The chemical problem at this site is a familiar one: a greasy surface with charges around it. The target was pEK499-p136 HEPN domain-containing protein, and the sequence used may be only one domain of it. The site was built mostly from target helices. Along them ran V48, V49, T52, A53, A56, I60, A63 and M64, with L131, L135, I138 and I142 close by. These side chains offer a binder very little to hydrogen-bond with, so it has to cover them with carbon. Around them sat charged target residues, including R42, R44, E59, D72 and D146, which can reward an opposite charge and punish a like one.

The structures, and the verdicts on every change, came from computation on modelled interfaces; nothing here was measured at the bench.

The target chain: MREAGDAGVPFELIIDGDYIATEPFPGLGVNWTFKVYPEQLRERAQEVVRYTARQAIVEISDAMWRYALASDLKRSDESEPAVVLLRALRNAYAHRRDDWAFGKAELPLRWRQLDLVPGMQGLPVSETIFLNEQLLLINDAIYLLDPDSTLTRQVHR

The binder was a minibinder of 92 residues that met the target with two helices. Helix 1 placed L20, V28 and L31 against the target, and helix 2 placed I65, I69, L76 and F79 there. Each trial changed the best design so far, which I will call the working design. It began as this sequence: MARRLSRRERRRRRREARILERLAKRFVKLLNMNHKMRKIAAKDKKKARKGKKKGGGKKEFAKDILELIKGYGELLSEFVDAYKELIDILEE

The two are predicted to dock like this:
Amino acid sequence: MREAGDAGVPFELIIDGDYIATEPFPGLGVNWTFKVYPEQLRERAQEVVRYTARQAIVEISDAMWRYALASDLKRSDESEPAVVLLRALRNAYAHRRDDWAFGKAELPLRWRQLDLVPGMQGLPVSETIFLNEQLLLINDAIYLLDPDSTLTRQVHR
Amino acid sequence: MARRLSRRERRRRRREARILERLAKRFVKLLNMNHKMRKIAAKDKKKARKGKKKGGGKKEFAKDILELIKGYGELLSEFVDAYKELIDILEE
Repeated sequence: MREAGDAGVPFELIIDGDYIATEPFPGLGVNWTFKVYPEQLRERAQEVVRYTARQAIVEISDAMWRYALASDLKRSDESEPAVVLLRALRNAYAHRRDDWAFGKAELPLRWRQLDLVPGMQGLPVSETIFLNEQLLLINDAIYLLDPDSTLTRQVHR
Repeated sequence: MARRLSRRERRRRRREARILERLAKRFVKLLNMNHKMRKIAAKDKKKARKGKKKGGGKKEFAKDILELIKGYGELLSEFVDAYKELIDILEE
């Protein structure tokens, strides 16, 4: 990989073809090379981080459901504020509107310093829960699954 | 003078480039995690269709899922840290 820092020198991002594979089109068994220009990434850094948060929230929320089923747990904590919020945020992100869609969630709901009220329906999530709070939300959700996790101890101290 | 970067500005740009490279590498890791999760989801959906949602392999499957959940949390934390460092440089 070339040294990034000189104007006009791109990073070469190597992506395994299997990352983009979907059924019925498996990966090609070859790596894909993309050039990433630092100045373009600088302009888009916030968008990249927001995309990452979207993916993480959706995947974690869906995986928590699978974990509960695999562990023979009927989640007695379905009313936990972090779980309710994570599901609501997941629904907003999964539909790519990035607006709150509470559905049947019982509101109002308080999670840490955030109050979810019905009037927030349809408002952009980015105006009400910031990336740091989304990290706290993920840590709180992991804490419910595994209270001894190193990842979560500092958040709950 | 206007066309040349000072020694201080060159060091700043090299710091920026290292942070941007971290973001790019972590994006590749995100794609790896997404791929792993899609494989796990495909296995789970296949078992659910066949009615095989129990048995001895369930504990290992749940452990794999929990590890991936934690991996997403760590990855996002690393993304946010790199982004904060980038913002700090831009505000200098």

### Trial 1: A24L and E74D

The first trial made two changes, A24L on helix 1 and E74D on helix 2. The A24L and E74D substitutions together were predicted to reduce affinity for the target, so the working design stayed as it was. Before the changes, A24 made only slight contact with the target's L13 and L41, and E74 lay against L151. The new model gave no interface that could be trusted, so the new contacts can't be read. Leucine is much bulkier than alanine, and crowding at 24 may have contributed, but the pair was never separated.

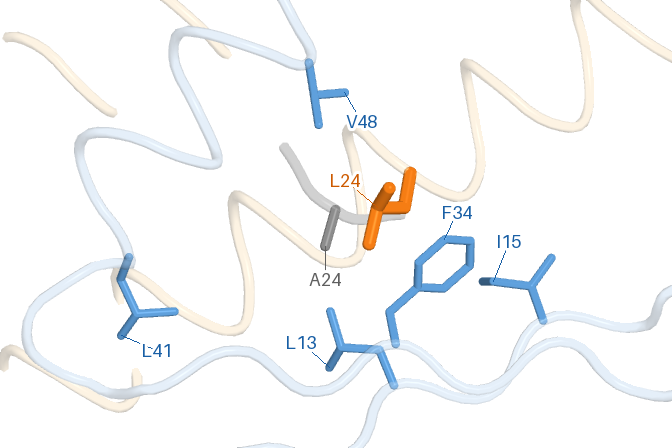
Close-up of A24L, with the old side chain in gray, the new one in orange and the target's residues, among them L13, L41 and V48, in blue. Each close-up shows one of several predicted models, with close polar atoms joined by dashes; the text follows the consensus of the predictions, so the two can differ.

### Trial 2: K53R, A62Q and I69E

Next came K53R in the loop between the helices, with A62Q and I69E on helix 2. The combination was predicted to be unfavorable for binding, and it was not carried forward. K53 had no lasting contact with the target. A62 rested on Y67, while I69 sat among I60, A63, M64 and I142. No reliable interface was modelled for the variant. The likeliest problem is I69E, which would put a negative charge into a hydrophobic pocket, though the other two changes can't be cleared.

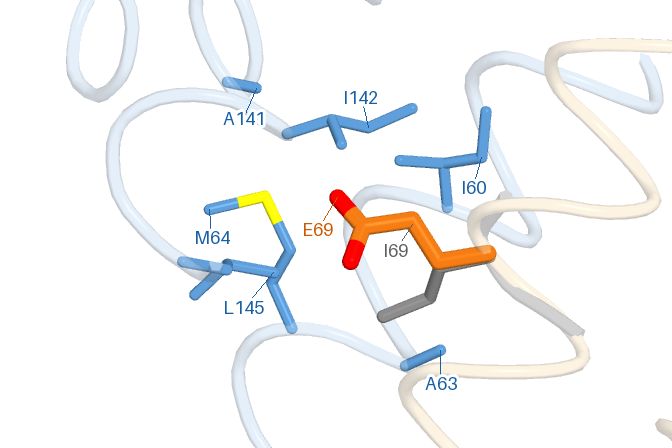
Close-up of I69E, laid onto the earlier design's pose, beside the target's I60, A63, M64 and I142.

### Trial 3: F79Y

This trial made one change, F79Y on helix 2. In comparison to the working design, the binder carrying F79Y showed a predicted loss of affinity for the target, and F79 was kept. That phenylalanine lay on V48, V49 and T52 of the target. Tyrosine has nearly the same shape but adds a hydroxyl, and the model with it was not dependable. My inference is that the added polarity was poorly suited to a patch made largely of valine.

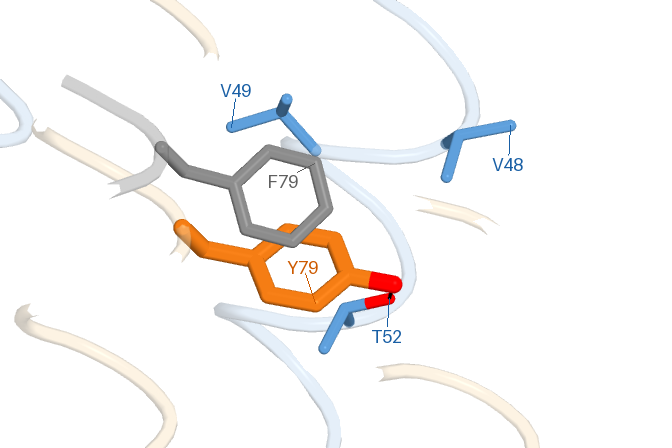
Close-up of F79Y against the target's V48, V49 and T52.

### Trial 4: E16Y

Consider E16Y, near the start of helix 1. Relative to the working design, the predicted affinity of this binder for the target was greatly lowered, so E16 remained. E16 had formed a salt bridge with the target's R42. Tyrosine carries no negative charge and can't replace that pairing, which probably explains at least part of the loss. The variant's own interface was too uncertain to show what Y16 did instead.

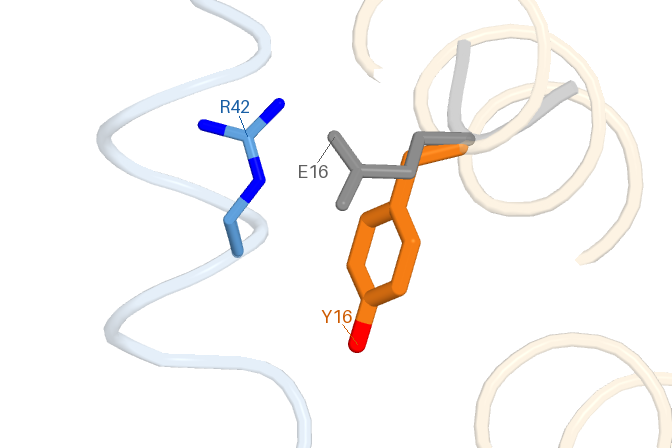
Close-up of E16Y, laid onto the earlier design's pose, facing the target's R42.

### Trial 5: L76F

Here the single change was L76F, in the middle of helix 2. The L76F substitution was predicted to enhance affinity for the target by a large margin, and it became part of the working design. L76 had touched T52, A53, A56 and L135. F76 kept A53, A56 and L135, gave up T52, and reached Q134 and I138. The larger aromatic ring probably covered more of this hydrophobic surface.

The binder also shifted on the target. E16 lost its salt bridge with R42, while F27 gained A45 and L31 gained V48. The gain therefore came with a resettled interface, not from one side chain alone.

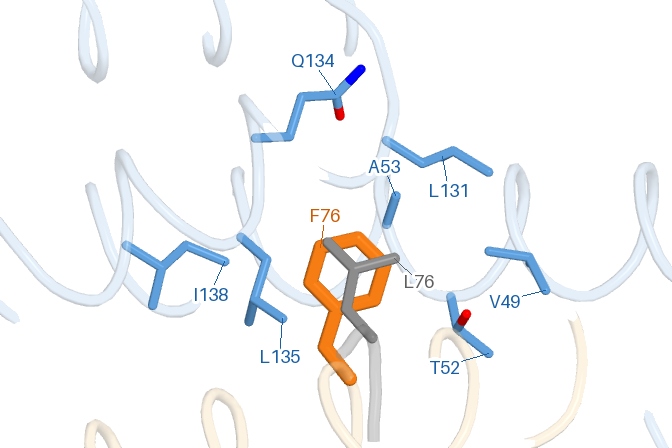
Close-up of L76F among the target's A53, L131, Q134, L135 and I138.

### Trial 6: Y72F and Y83W

Two aromatic residues on helix 2 were changed together, Y72F and Y83W. The pair was predicted to be neutral for binding, and neither change was kept. Y72 had hydrogen-bonded to the target's Q55 and packed on A56, E59 and I60. F72 kept those last three but lost Q55, as expected without a hydroxyl. W83 held on to A45, Q46 and V49 and added L131. A lost polar contact and a gained hydrophobic one may have roughly balanced, although smaller shifts along helix 1 blur the accounting.

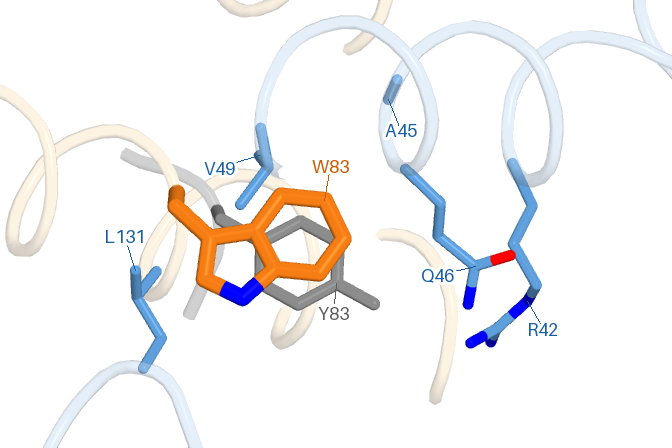
Close-up of Y83W beside the target's A45, Q46, V49 and L131.

### Trial 7: I69N and L90I

Position 69 came up again, as I69N, together with L90I near the end of helix 2. In comparison to the working design, the binder carrying both changes showed a large predicted loss of affinity for the target, and it was set aside. I69 was still packed among I60, A63, M64 and I142, and L90 lay on R42. The variant gave no trustworthy interface. Asparagine is polar, so it was probably a poor replacement in that pocket, much as glutamate seemed to be. The share due to L90I is unknown.

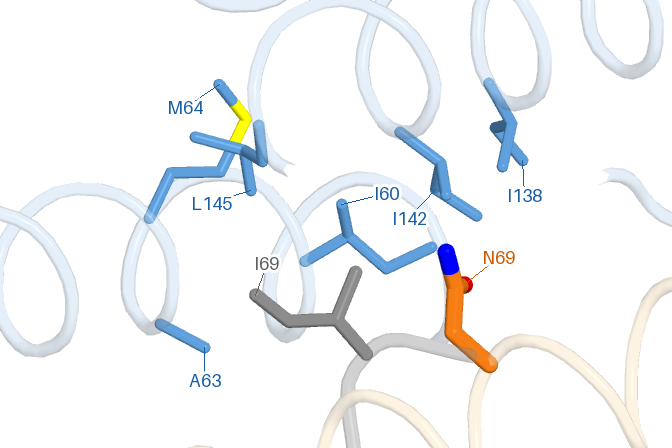
Close-up of I69N, laid onto the earlier design's pose, near the target's I60, A63, M64 and I142.

### Trial 8: R38N, K45Y and Y83W

Now R38N and K45Y on helix 1 were joined by Y83W on helix 2. Consider the three together. Relative to the working design, the predicted affinity for the target was greatly lowered, and the working design did not change. K45 had paired with the target's E59 and packed on R66; Y45 only grazed R66. R38 had hydrogen-bonded to Y51, whereas N38 bonded to Q55. W83 kept its old neighbors and added R42. Losing the positive charge at 45, and with it the salt bridge to E59, is a reasonable partial explanation.

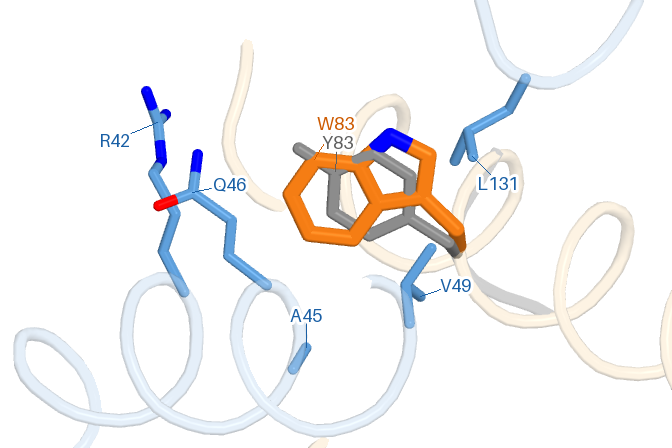
Close-up of Y83W beside the target's R42, A45, Q46 and V49.

### Trial 9: E21R, L31F and L86S

This trial combined E21R and L31F on helix 1 with L86S on helix 2. The three substitutions were predicted to reduce affinity for the target, and none was adopted. E21 had packed on F11, L31 on V48 and L86 on L41. In the variant, R21 and F31 had no lasting contact, and S86 only brushed A45. Serine is smaller and more polar than leucine, which fits the thinner contact at 86. The binder also moved, so the loss can't be assigned to any one change.

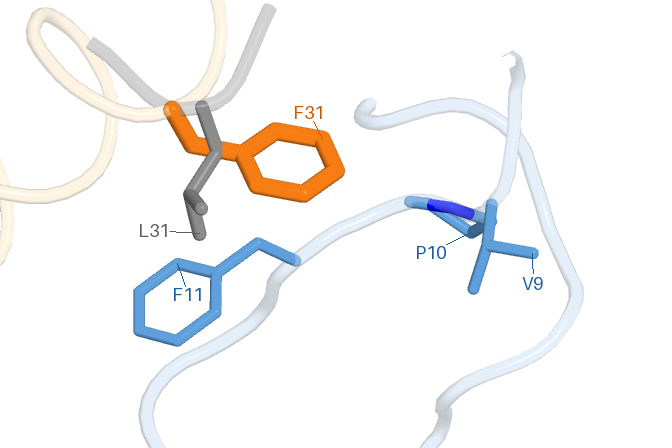
Close-up of L31F, with the old binder laid onto the new pose, near the target's V9, P10 and F11.

### Trial 10: L31F and E78D

L31F returned, this time with E78D on helix 2. The pair was predicted to be strongly unfavorable for binding, and L31 and E78 both stayed. F31 exchanged V48 for Y51. Position 78 had no lasting contact with the target before or after. The binder shifted again, F27 lost A45, and R38 lost its hydrogen bond to Y51. Phenylalanine's greater bulk may have disturbed the packing of helix 1, though E78D was never tested alone.

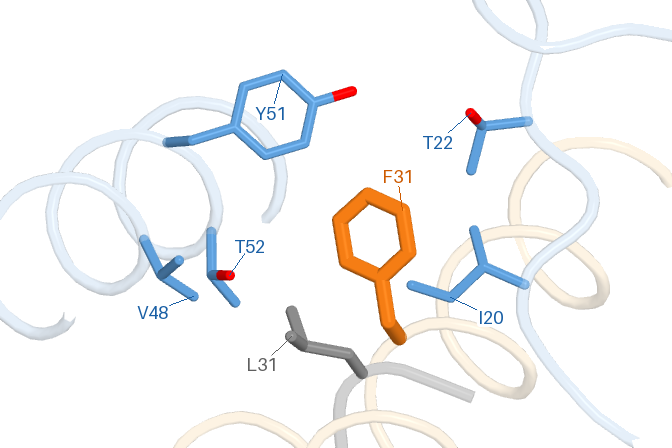
Close-up of L31F near the target's V48, Y51 and T52.

### Trial 11: K39R and F79L

The next pair was K39R on helix 1 and F79L on helix 2. In comparison to the working design, the binder carrying both showed a predicted gain in affinity for the target, and both were carried forward. F79 had been touching V48 and T52. L79 met V49, T52 and A53, so a smaller side chain that was still fully hydrophobic served this patch well. K39 had slight contact with D18, and R39 had none that lasted. The contacts point toward F79L, but the pair was not split.

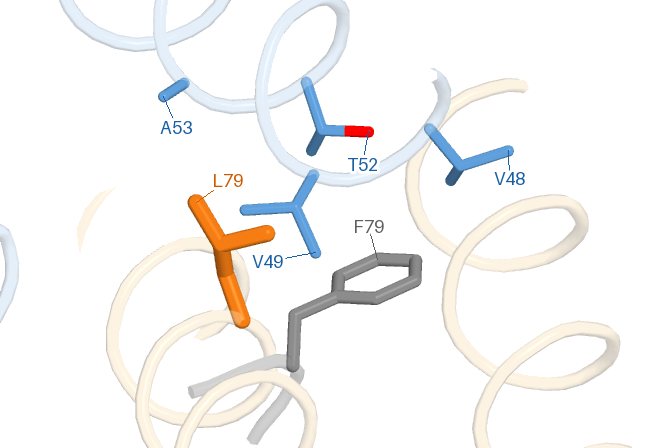
Close-up of F79L against the target's V48, V49, T52 and A53.

### Trial 12: F27Y and H35A

Two changes on helix 1 followed, F27Y and H35A. Consider them together. Relative to the working design, the predicted affinity for the target was neither raised nor lowered, and the design was left alone. Y27 kept the same neighbors as F27, A45 and V48. H35 had touched I20, and A35 touched nothing for long. Tyrosine keeps the aromatic ring, which may be why position 27 tolerated the change.

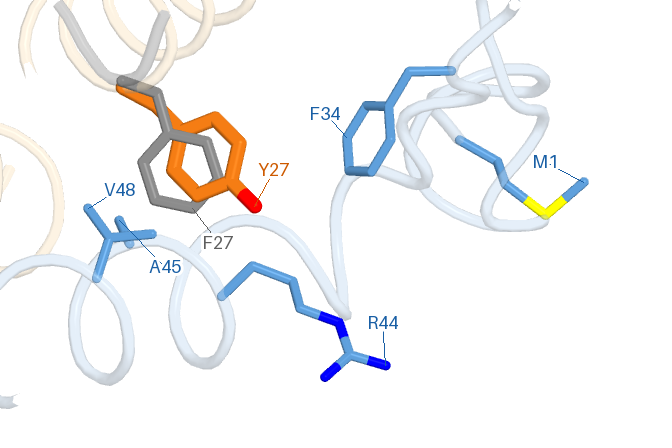
Close-up of F27Y beside the target's A45 and V48.

### Trial 13: R13P, N32R and D44Y

Three positions on helix 1 changed at once: R13P, N32R and D44Y. The R13P, N32R and D44Y substitutions together were predicted to enhance affinity for the target, and all three joined the working design. R13 had only grazed V9, while P13 packed on F11, a plausible hydrophobic match. R32 made slight contact with D16, and Y44 had no lasting contact. The binder shifted too: E16 and A17 gained L41, and L20 gained V36. Which change mattered most is unresolved.

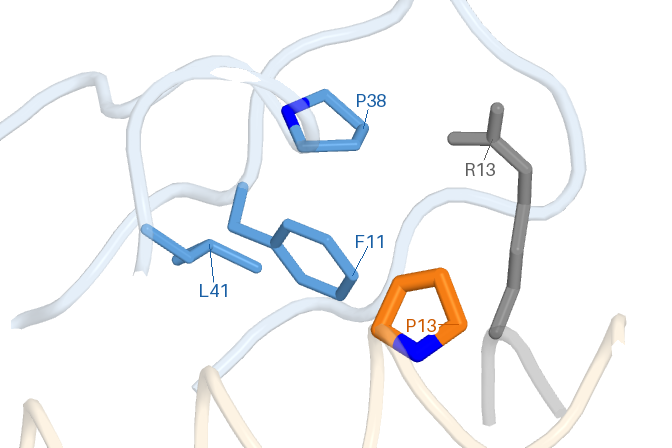
Close-up of R13P, with the old binder laid onto the new pose, near the target's F11.

### Trial 14: R38H and L86V

This trial paired R38H on helix 1 with L86V on helix 2. The two changes were predicted to be highly unfavorable for binding, and they were not kept. The contacts don't explain so large a drop. Position 38 had no lasting contact with the target before or after, and V86 actually packed on A45 more firmly than L86 had. Elsewhere, R14 lost E3 and A17 lost L41, while R39 gained a salt bridge with E23.

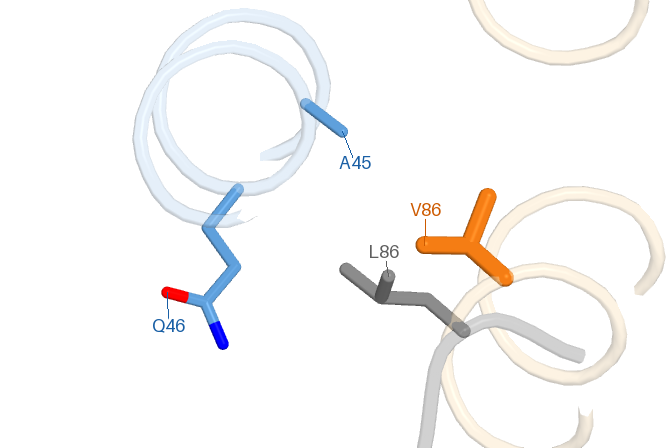
Close-up of L86V beside the target's A45 and Q46.

### Trial 15: F27H and L66K

The changes here were F27H on helix 1 and L66K on helix 2. In comparison to the working design, the binder carrying both showed a large predicted loss of affinity for the target, and it was not adopted. F27 had packed on W32 and T52; H27 only skimmed V48. L66 had covered Y67, L145 and D146, but K66 lay on L151. Histidine and lysine are both more polar than the residues they replaced, which probably suited these hydrophobic contacts poorly. The binder also sat differently on the target, so the two effects can't be separated.

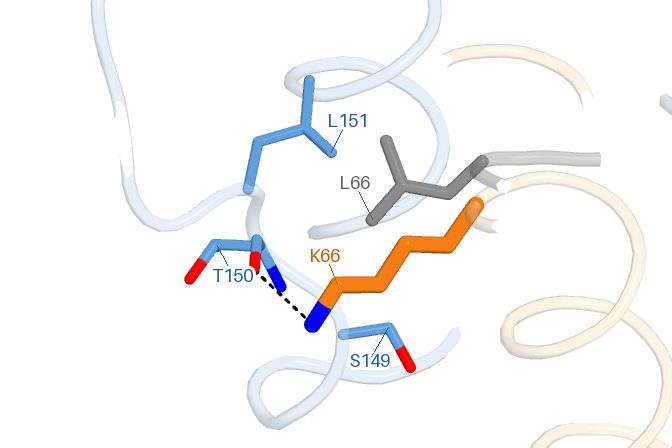
Close-up of L66K, with the old binder laid onto the new pose, near the target's L151.

### Where the design ended

The best design overall was the one reached in trial 13, carrying L76F, K39R, F79L, R13P, N32R and D44Y. Its affinity was predicted to be far better than that of the starting binder: MARRLSRRERRRPRREARILERLAKRFVKLLRMNHKMRRIAAKYKKKARKGKKKGGGKKEFAKDILELIKGYGELFSELVDAYKELIDILEE

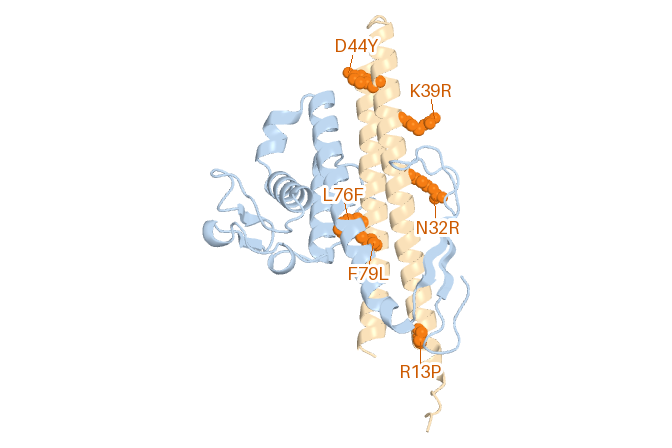
The whole final complex, with the target in pale blue, the binder in pale orange and the side chains that differ from the start as orange spheres.

### What this target wants from a binder

The predictions favor a binder whose second helix is firmly hydrophobic where it crosses the target's helices. Position 76 is the clearest case: phenylalanine, tested alone, was strongly preferred to leucine, and in the final model it reached A53, A56, I57, L131, L135 and I138. Position 79 favors a side chain without polar groups. Tyrosine lost to phenylalanine there, while leucine was in a pair that gained. Position 69 should probably stay isoleucine, since both trials that made it polar or charged did worse, though each included other changes.

On helix 1, keep leucine at 31, because phenylalanine was in two losing combinations. Position 27 seems to want an aromatic ring, and tyrosine passed there without cost. Proline at 13 is promising but unproven by itself.

Charge belongs at the edges. In the final model, binder K58 paired with the target's D72, K70 with D146 and R14 with E3; none of these was tested by a change. E16 mattered in the starting design, where it faced R42, although that salt bridge was later lost as the binder shifted. Treat R38 with care: both combinations that replaced it fell sharply, for reasons the contacts don't settle. Above all, the predictions advise against placing polar or charged side chains in the greasy center.